# Refining a minibinder for a GNAT acetyltransferase

Our target is an acetyltransferase (GNAT) family protein from Paenibacillus.

Target sequence: MIIRRLHIDEQAPLQLMLLADPSEAMIEAYGSDARTWVLEQDGVIIGVYVLKPLQDGGIELMNLAIDEQHQGKGFGQSLLKHALREASASDASYLVVGTGNSSVGQLYLYQKAGFRMNHIDQDYFTKHYAEPLVEDGIPCRDRVVLKMELKAEQ

Starting binder: RNPEALKVIIEAFEALKDEELDPEEFKEALKEKAKELAEEKGVELSSGDFVFMKFSADDYLEMRENGESFEDFLEYFREGN

In silico complex, binder last:
């Protein structure tokens, strides 16, 4: 298992990113200042995360996904731990992540890692996504923003 | 991204392009050079500009390790920004 930066000329793993963010247009909107890491196992990319620096000195985790056949094995936690180390190494003052109100597994993952619920962007998904989304019988409407304060250098 | 901040960042990279520093030394030198140039020019750099510089430094260091020129890095940097 290897976690590494996506190489400058390497194709982004769009199909993986779509698992976490089901809009190609929204993924493209992350911007050219976002950076991508991949999880490789046996030469195959099975996971991805994306970090974007914020103007006030924080970083946002824009995407975190594991290939469907590799989920439930702790790889998501491994990627998230790696993202925390990268954010700290960049001297970011905090890391934030947004997830859907319906995304119970992601809410669990982030809170277990030490993120705290910070605020709610009501109607975020109905405003920014063309198609309605329902997860496990729950309409996905609100973006729950979770935040972790970081110390300079860990 | 503030265009004046981007110019200062480019100049900081340019000032260090011929130095043989390890990755952590390079990132620290880049930060200090950018502060110096920003003061000299009366440009304000945000905390986010410094985080962005560290991400961009990793791009530069990768391109340098691959034997790519500083001009190639600038083209990449400007195309993305």

Every structure here is computed rather than measured, as is every verdict on whether a change strengthens, weakens or preserves binding.

## Trial 1

We begin with arginine in place of Lys31, tyrosine in place of Ser46 and tyrosine in place of Phe55. Lys31 grazes the target's Asp91, Ser46 hydrogen-bonds to its Gln55, and Phe55, in the binder's third helix, lies against its Arg35, Leu51, Pro53, Ile59 and Ser90.

Predicted affinity is far lower, and no reliable complex emerges. A hydroxyl may be unwelcome on that largely hydrophobic patch, but we cannot separate the three changes.

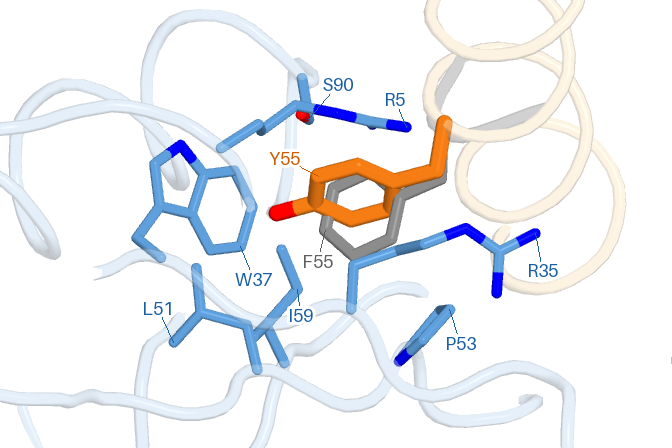
Tyrosine in place of Phe55, laid onto the earlier pose near the target's Leu51, Pro53 and Ile59, with the old side chain gray, the new one orange and target residues blue. Here and below, any dashes link polar atoms that lie close in one sampled model; the description keeps to bonds found in a majority of the models.

## Trial 2

Now take methionine in place of Gly48, valine in place of Phe55 and lysine in place of Glu62. Gly48 shares a backbone hydrogen bond with the target's Gln55, while Glu62 touches its Ile8 and hydrogen-bonds to that residue's backbone.

The result is a large predicted loss, with no dependable pose. Crowding at 48, an underfilled patch at 55 or the reversed charge at 62 could each contribute.

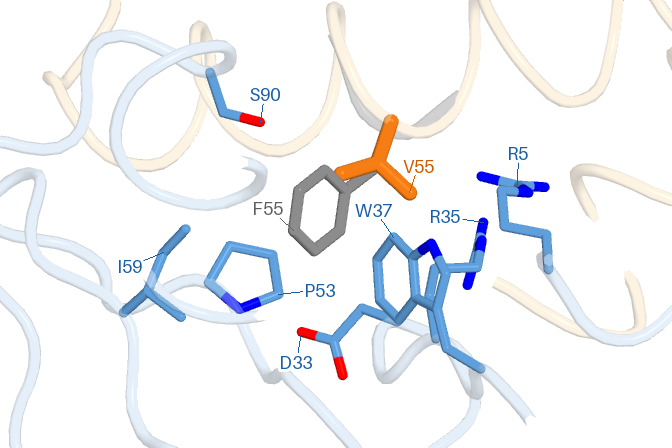
Valine in place of Phe55, overlaid on the earlier pose beside the target's Arg35, Pro53 and Ile59.

## Trial 3

Here we have tyrosine in place of Phe52, whose ring rests on the target's Asp33 and Pro53.

This is predicted to improve binding, and it becomes the current lead. Tyrosine keeps both contacts, and the backbone of the binder's Phe55 gains a hydrogen bond to the target's Arg5. A more polar ring may suit the neighboring aspartate, though we see no hydrogen bond from the hydroxyl.

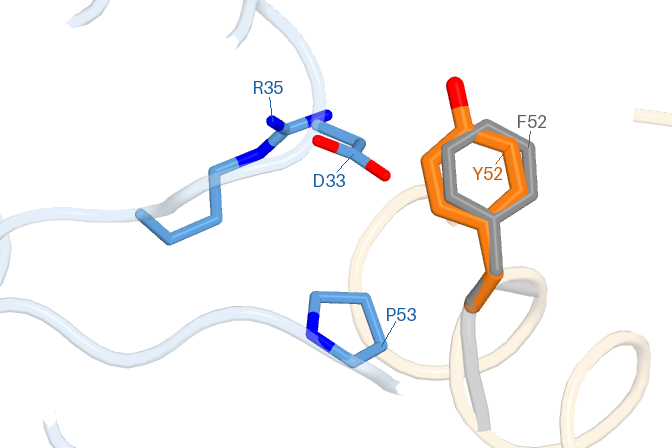
Tyrosine in place of Phe52, with the target's Asp33, Arg35 and Pro53.

## Trial 4

Consider glutamate in place of Tyr52, tyrosine in place of Phe55 and serine in place of Asp59. The two rings flank the target's Pro53, Phe55 also reaches its Trp37, and Asp59 forms salt bridges with its Arg5 and Arg35.

By the model, this variant is much less likely to bind, and its placement is uncertain. Besides altering Phe55, it puts an acid near the target's Asp33 and removes the partner of two arginines, both plausible costs.

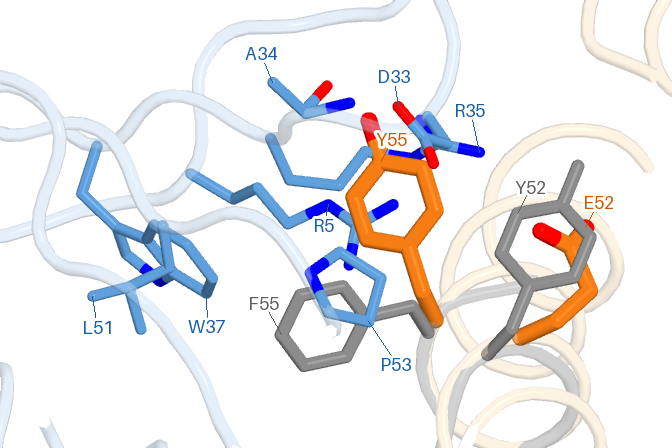
Tyrosine in place of Phe55 and glutamate in place of Tyr52, overlaid on the earlier pose near the target's Asp33, Arg35 and Pro53.

## Trial 5

Next come isoleucine in place of Val51, valine in place of Phe55 and asparagine in place of Asp58. Val51 nestles among the target's Pro53, Gly57, Ile59 and Ala92, next to Phe55's patch, and Asp58 pairs with its Arg5.

These changes are predicted to impair binding severely, leaving no credible pose. As in trial 2, we might suspect that valine is too small to replace the ring.

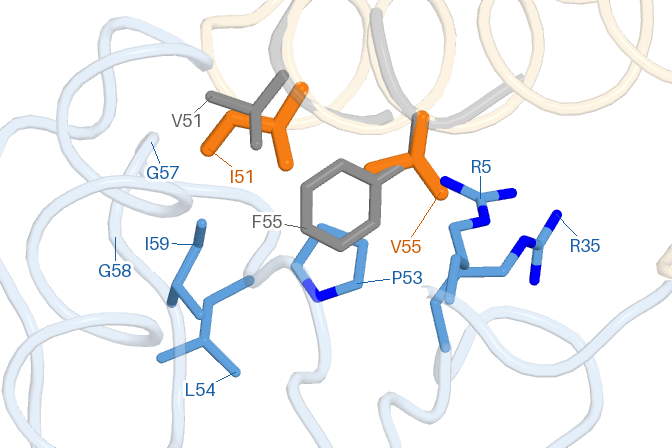
Valine in place of Phe55 and isoleucine in place of Val51, overlaid on the earlier pose near the target's Pro53, Gly57 and Ile59.

## Trial 6

We try asparagine in place of Arg1, glycine in place of Phe55 and arginine in place of Glu62. Arg1 forms a salt bridge with the target's Asp33; the other two cover its hydrophobic patch and Ile8, respectively.

Predicted affinity drops steeply, and the model cannot settle on a complex. Glycine would leave the patch bare and could loosen the helix, although the two charge changes may matter too.

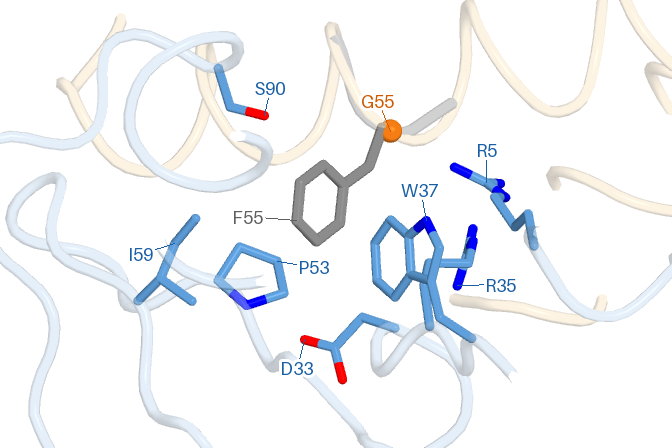
Glycine in place of Phe55, overlaid on the earlier pose near the target's Arg35, Trp37 and Pro53.

## Trial 7

This trial combines isoleucine in place of Val51, valine in place of Asp58 and lysine in place of Glu68. Val51 sits by the target's Pro53 and Ile59, Asp58 pairs with its Arg5, and Glu68, in a loop, has no lasting target contact.

We get a predicted gain, and all three carry forward. Ile51 keeps the same partners, perhaps filling the space better. Val58 leans on the target's Arg5, so that salt bridge appears dispensable, and Lys68 stays clear. The binder's Tyr52 and Phe55 lose touch with the target's Pro53 and Ser90, respectively, and no single change can claim the credit.

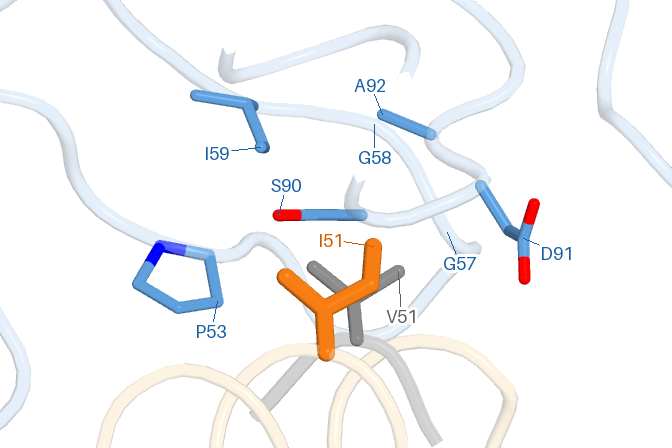
Isoleucine in place of Val51, among the target's Pro53, Gly57, Ile59 and Ala92.

## Trial 8

Now look at threonine in place of Ser46, a loop residue that touches the target's Gln55 and hydrogen-bonds to its backbone and side chain.

Predicted affinity is about the same, so we keep the current lead. Threonine preserves both bonds, presumably because it also carries a hydroxyl.

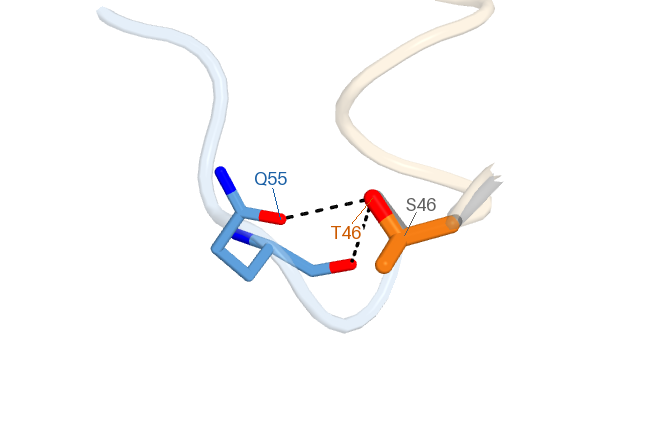
Threonine in place of Ser46, beside the target's Gln55.

## Trial 9

Threonine in place of Ser46 returns, with aspartate in place of Glu24 and glycine in place of Ser47. Ser46 holds the target's Gln55, Ser47 skims its loop from Gln55 to Gly57, and Glu24, in the second helix, makes no regular contact.

The trio is predicted to stabilize the complex and becomes the current lead. Thr46 keeps its bond to the backbone of the target's Gln55, though not to the side chain, and Asp24 remains uninvolved. The binder's Gly48 adds a backbone hydrogen bond with the target's Leu54, and the binder's Lys31 forms a salt bridge with the target's Asp91. Since threonine alone was neutral, Gly47 may be allowing a closer fit, but it is not tested alone.

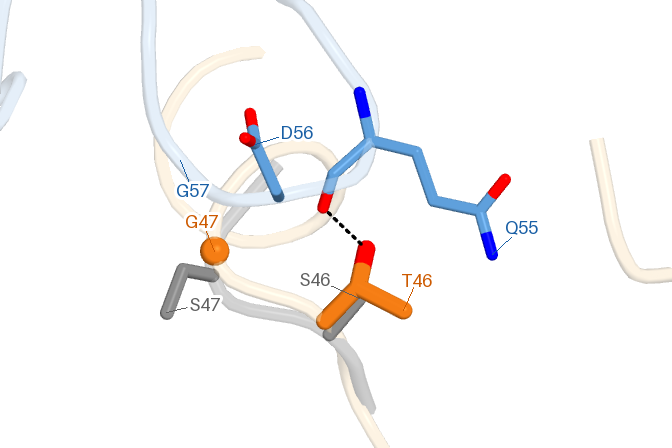
Glycine in place of Ser47 and threonine in place of Ser46, along the target's Gln55, Asp56 and Gly57.

## Trial 10

Take arginine in place of Lys31, valine in place of Ser56 and leucine in place of Met63. Lys31 pairs with the target's Asp91, Ser56 brushes its Arg35, and Met63 rests on its Ile8.

Predicted affinity is lower. Val56 and Leu63 keep their predecessors' contacts, but Arg31 loses the salt bridge despite its charge. The binder's Glu62 also trades packing against the target's Ile8 for a hydrogen bond to its His7. Either shift could contribute.

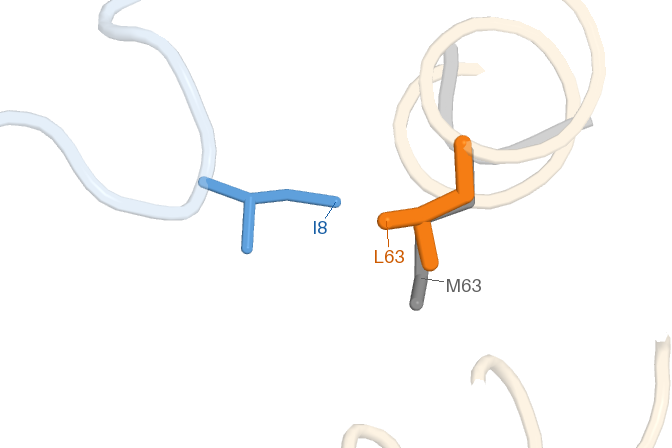
Leucine in place of Met63, against the target's Ile8.

## Trial 11

In the first helix, we put glutamine in place of Lys7, which has no consistent target contact.

Predicted binding is essentially unchanged, and the lysine stays. Glutamine makes no steady contact either, which probably explains the indifference.

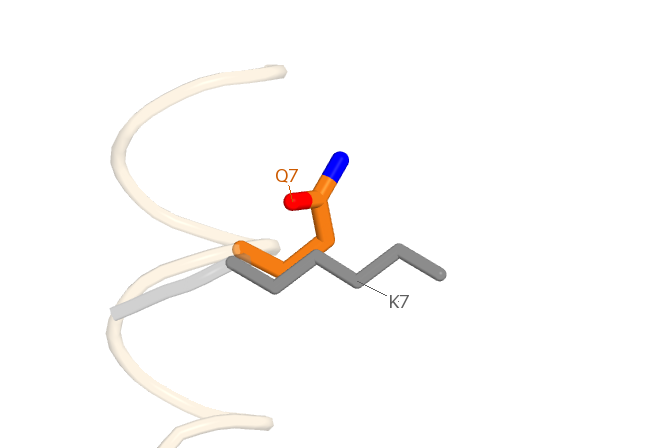
Glutamine in place of Lys7, with no target residue near enough to draw.

## Trial 12

Here are leucine in place of Gly48, tryptophan in place of Ile51 and glutamate in place of Val58. Gly48 bonds to the backbone of the target's Leu54 and Gln55, Ile51 fits between its Pro53 and Ala92, and Val58 touches its Arg5.

This is predicted to destabilize the complex greatly. The binder shifts, with Trp51 reaching the target's Asp33, Arg35 and Leu51, and Glu58 pairing with its Arg5. Positions 46 and 48 lose their hydrogen bonds, and the binder's Arg1 loses its salt bridge. The added bulk probably pushes the helix out of position, and new contacts do not compensate.

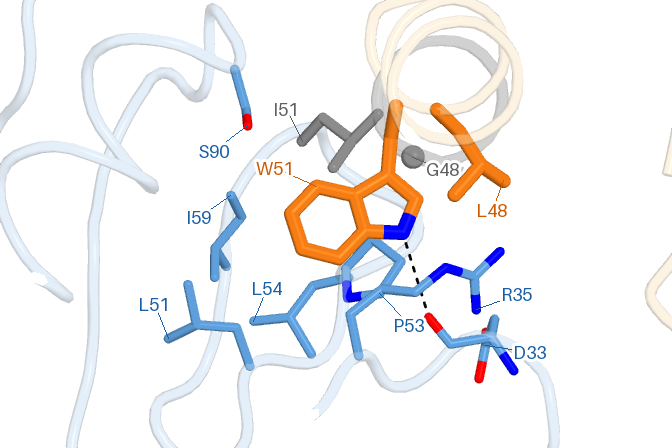
Tryptophan in place of Ile51 and leucine in place of Gly48, near the target's Asp33, Arg35 and Pro53.

## Trial 13

We turn to tryptophan in place of Glu28, isoleucine in place of Val58 and isoleucine in place of Glu62. Glu28 has no steady partner, Val58 meets the target's Arg5, and Glu62 lies against its His7 and Ile8, bonding to the latter's backbone.

The predicted loss is large. Trp28 finds no partner, and Ile58 still meets the target's Arg5. Ile62 touches its Arg5 and His7 but cannot make the hydrogen bond, and the binder's Gly48 loses its bond to the target's Leu54. Those missing bonds may account for part of the drop.

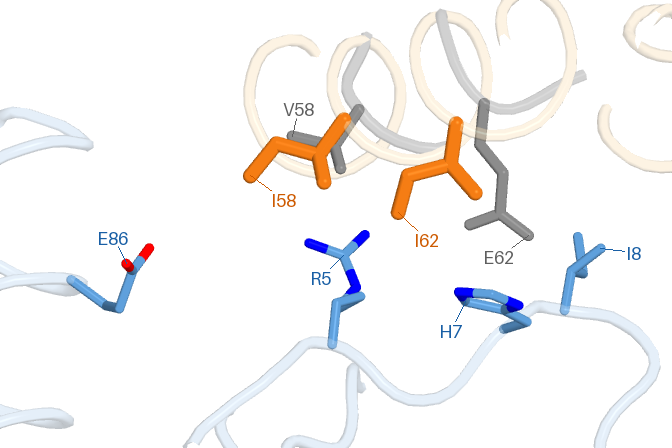
Isoleucine in place of both Glu62 and Val58, near the target's Arg5, His7 and Ile8.

## Trial 14

What about tyrosine in place of Lys31, the partner of the target's Asp91?

The model makes binding far less likely and offers no trustworthy pose. Tyrosine cannot form the salt bridge, but earlier designs docked without it, so the ring may also fit poorly here.

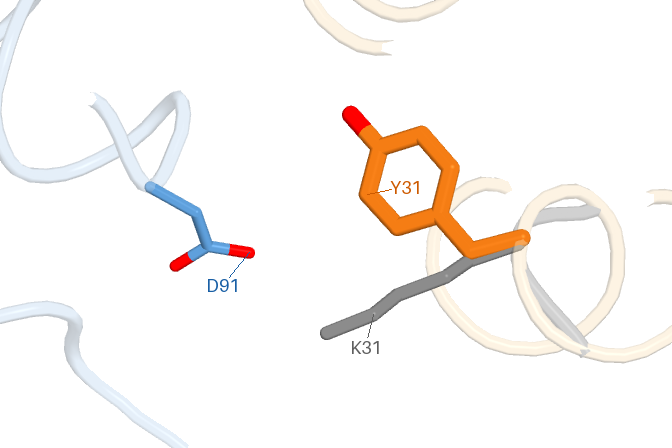
Tyrosine in place of Lys31, overlaid on the earlier pose near the target's Asp91.

## Trial 15

Next is threonine in place of Glu28, a second-helix residue without a stable target contact.

Predicted affinity holds level, and the current lead stands. Threonine also stays out of the interface, so this position seems to contribute little directly.

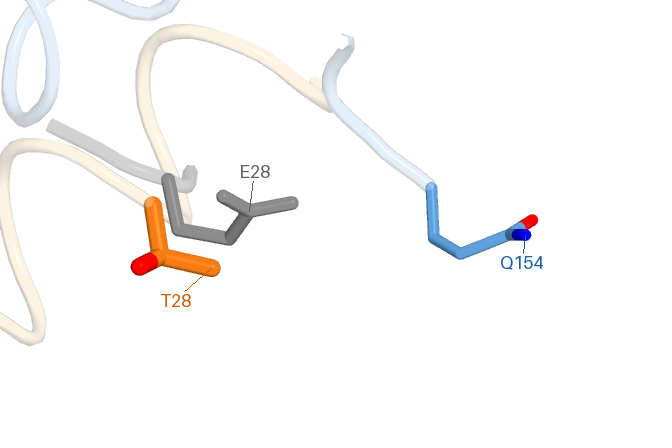
Threonine in place of Glu28, with the target's Gln154.

## Trial 16

Now we test methionine in place of Phe55 alone. The ring contacts the target's Arg35, Trp37, Leu51, Pro53 and Ile59.

Binding is predicted to suffer badly, and no convincing complex forms. Methionine is hydrophobic too, so we can infer that this patch needs the shape of a flat, rigid ring.

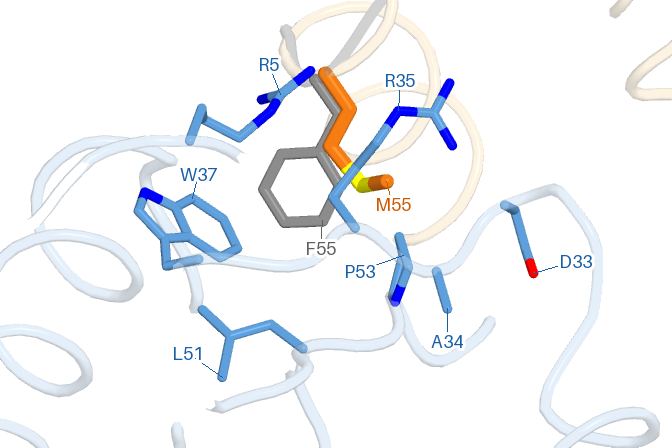
Methionine in place of Phe55, overlaid on the earlier pose near the target's Arg35, Trp37, Leu51 and Pro53.

## Trial 17

Consider leucine in place of Val58, methionine in place of Glu62 and leucine in place of Met63. These residues line the target's Arg5, His7 and Ile8.

This gives a predicted loss. Both leucines keep the old contacts, and the binder's Tyr76 picks up the target's Asp9. Met62, like isoleucine before it, touches the target's Arg5 and His7 but gives up the bond to Ile8. That may be the cost, though Leu63 also appeared in the predicted loss of trial 10.

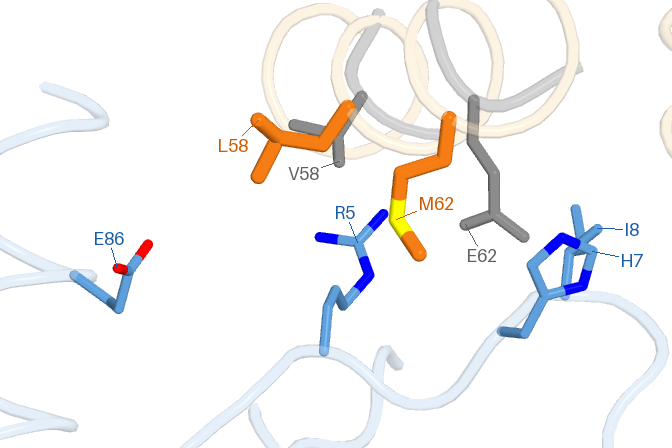
Methionine in place of Glu62 and leucine in place of Val58, near the target's Arg5, His7 and Ile8.

## Trial 18

We put aspartate in place of Glu25, which sits in the second helix with no persistent target contact.

The model sees no real difference in binding, so glutamate stays. Aspartate keeps the charge and likewise has no partner, a likely reason for the tie.

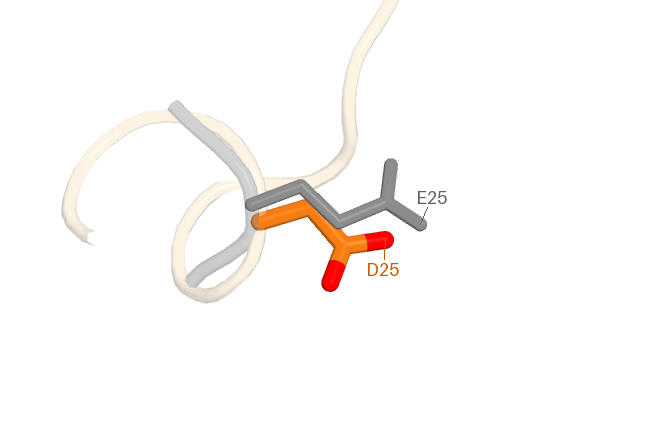
Aspartate in place of Glu25, with no target residue close enough to show.

## Trial 19

Take valine in place of Ile51, tyrosine in place of Phe55 and alanine in place of Tyr76. The first two meet the target's Pro53 and Ile59, while Tyr76, in the fourth helix, covers its Ile8.

Predicted affinity is much lower. Val51 no longer reaches the target's Gly57, Tyr55 loses its Leu51 and Ile59, and Ala76 scarcely meets its Ile8. The binder's links to the target's Asp91 and to the backbone of its Leu54 and Ile8 also disappear. Tyrosine seems to seat less well than phenylalanine, though the two smaller side chains may share the blame.

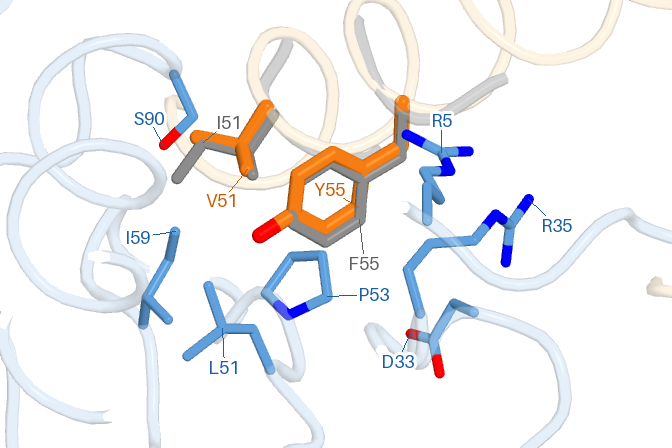
Tyrosine in place of Phe55 and valine in place of Ile51, near the target's Leu51, Pro53 and Ile59.

## What this target wants

The best design comes from trial 9 and carries Asp24, Thr46, Gly47, Ile51, Tyr52, Val58 and Lys68. Its predicted binding is far better than the starting design's, and its interface is modelled with confidence.

Final binder: RNPEALKVIIEAFEALKDEELDPDEFKEALKEKAKELAEEKGVELTGGDFIYMKFSAVDYLEMRENGKSFEDFLEYFREGN

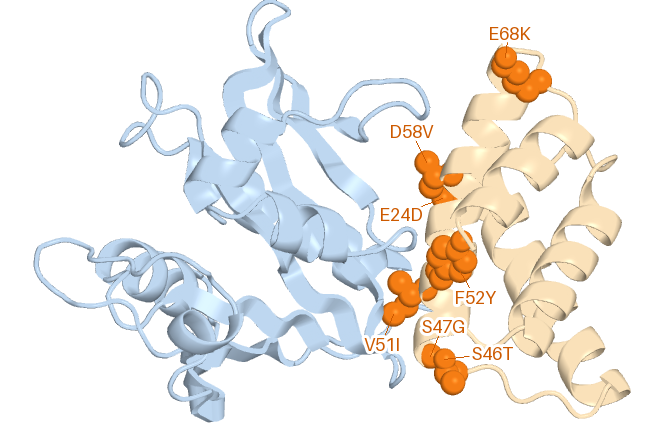
The final complex, with the target pale blue, the binder pale orange and side chains that differ from the start as orange spheres.

The predictions favor an interface built on the binder's third helix. At its center, keep Phe55 against the target's Arg35, Trp37, Leu51, Pro53 and Ile59; every variant replacing it shows a large predicted loss, though only methionine is tested alone. Beside it, they favor a branched hydrophobic residue at 51 and tyrosine at 52.

Where that helix begins, the favored design has a small hydroxyl-bearing residue at 46 and glycines at 47 and 48, close to the backbone of the target's Leu54 and Gln55. Where it ends, Glu62 bonds to the backbone of the target's Ile8, while the binder's Met63 and Tyr76 cover that side chain.

Around this core, the modelled complex pairs the binder's Lys31 and Lys54 with the target's Asp91, its Arg1 with the target's Asp33, and its Asp59 with the target's Arg5 and Arg35. Position 58 can do without a charge, and modest polar swaps at 7, 25 and 28 make little difference. The predictions argue against tyrosine at 31 and, on evidence from combined changes, against bulk at 48 and 51 or side chains at 62 that give up the hydrogen bond.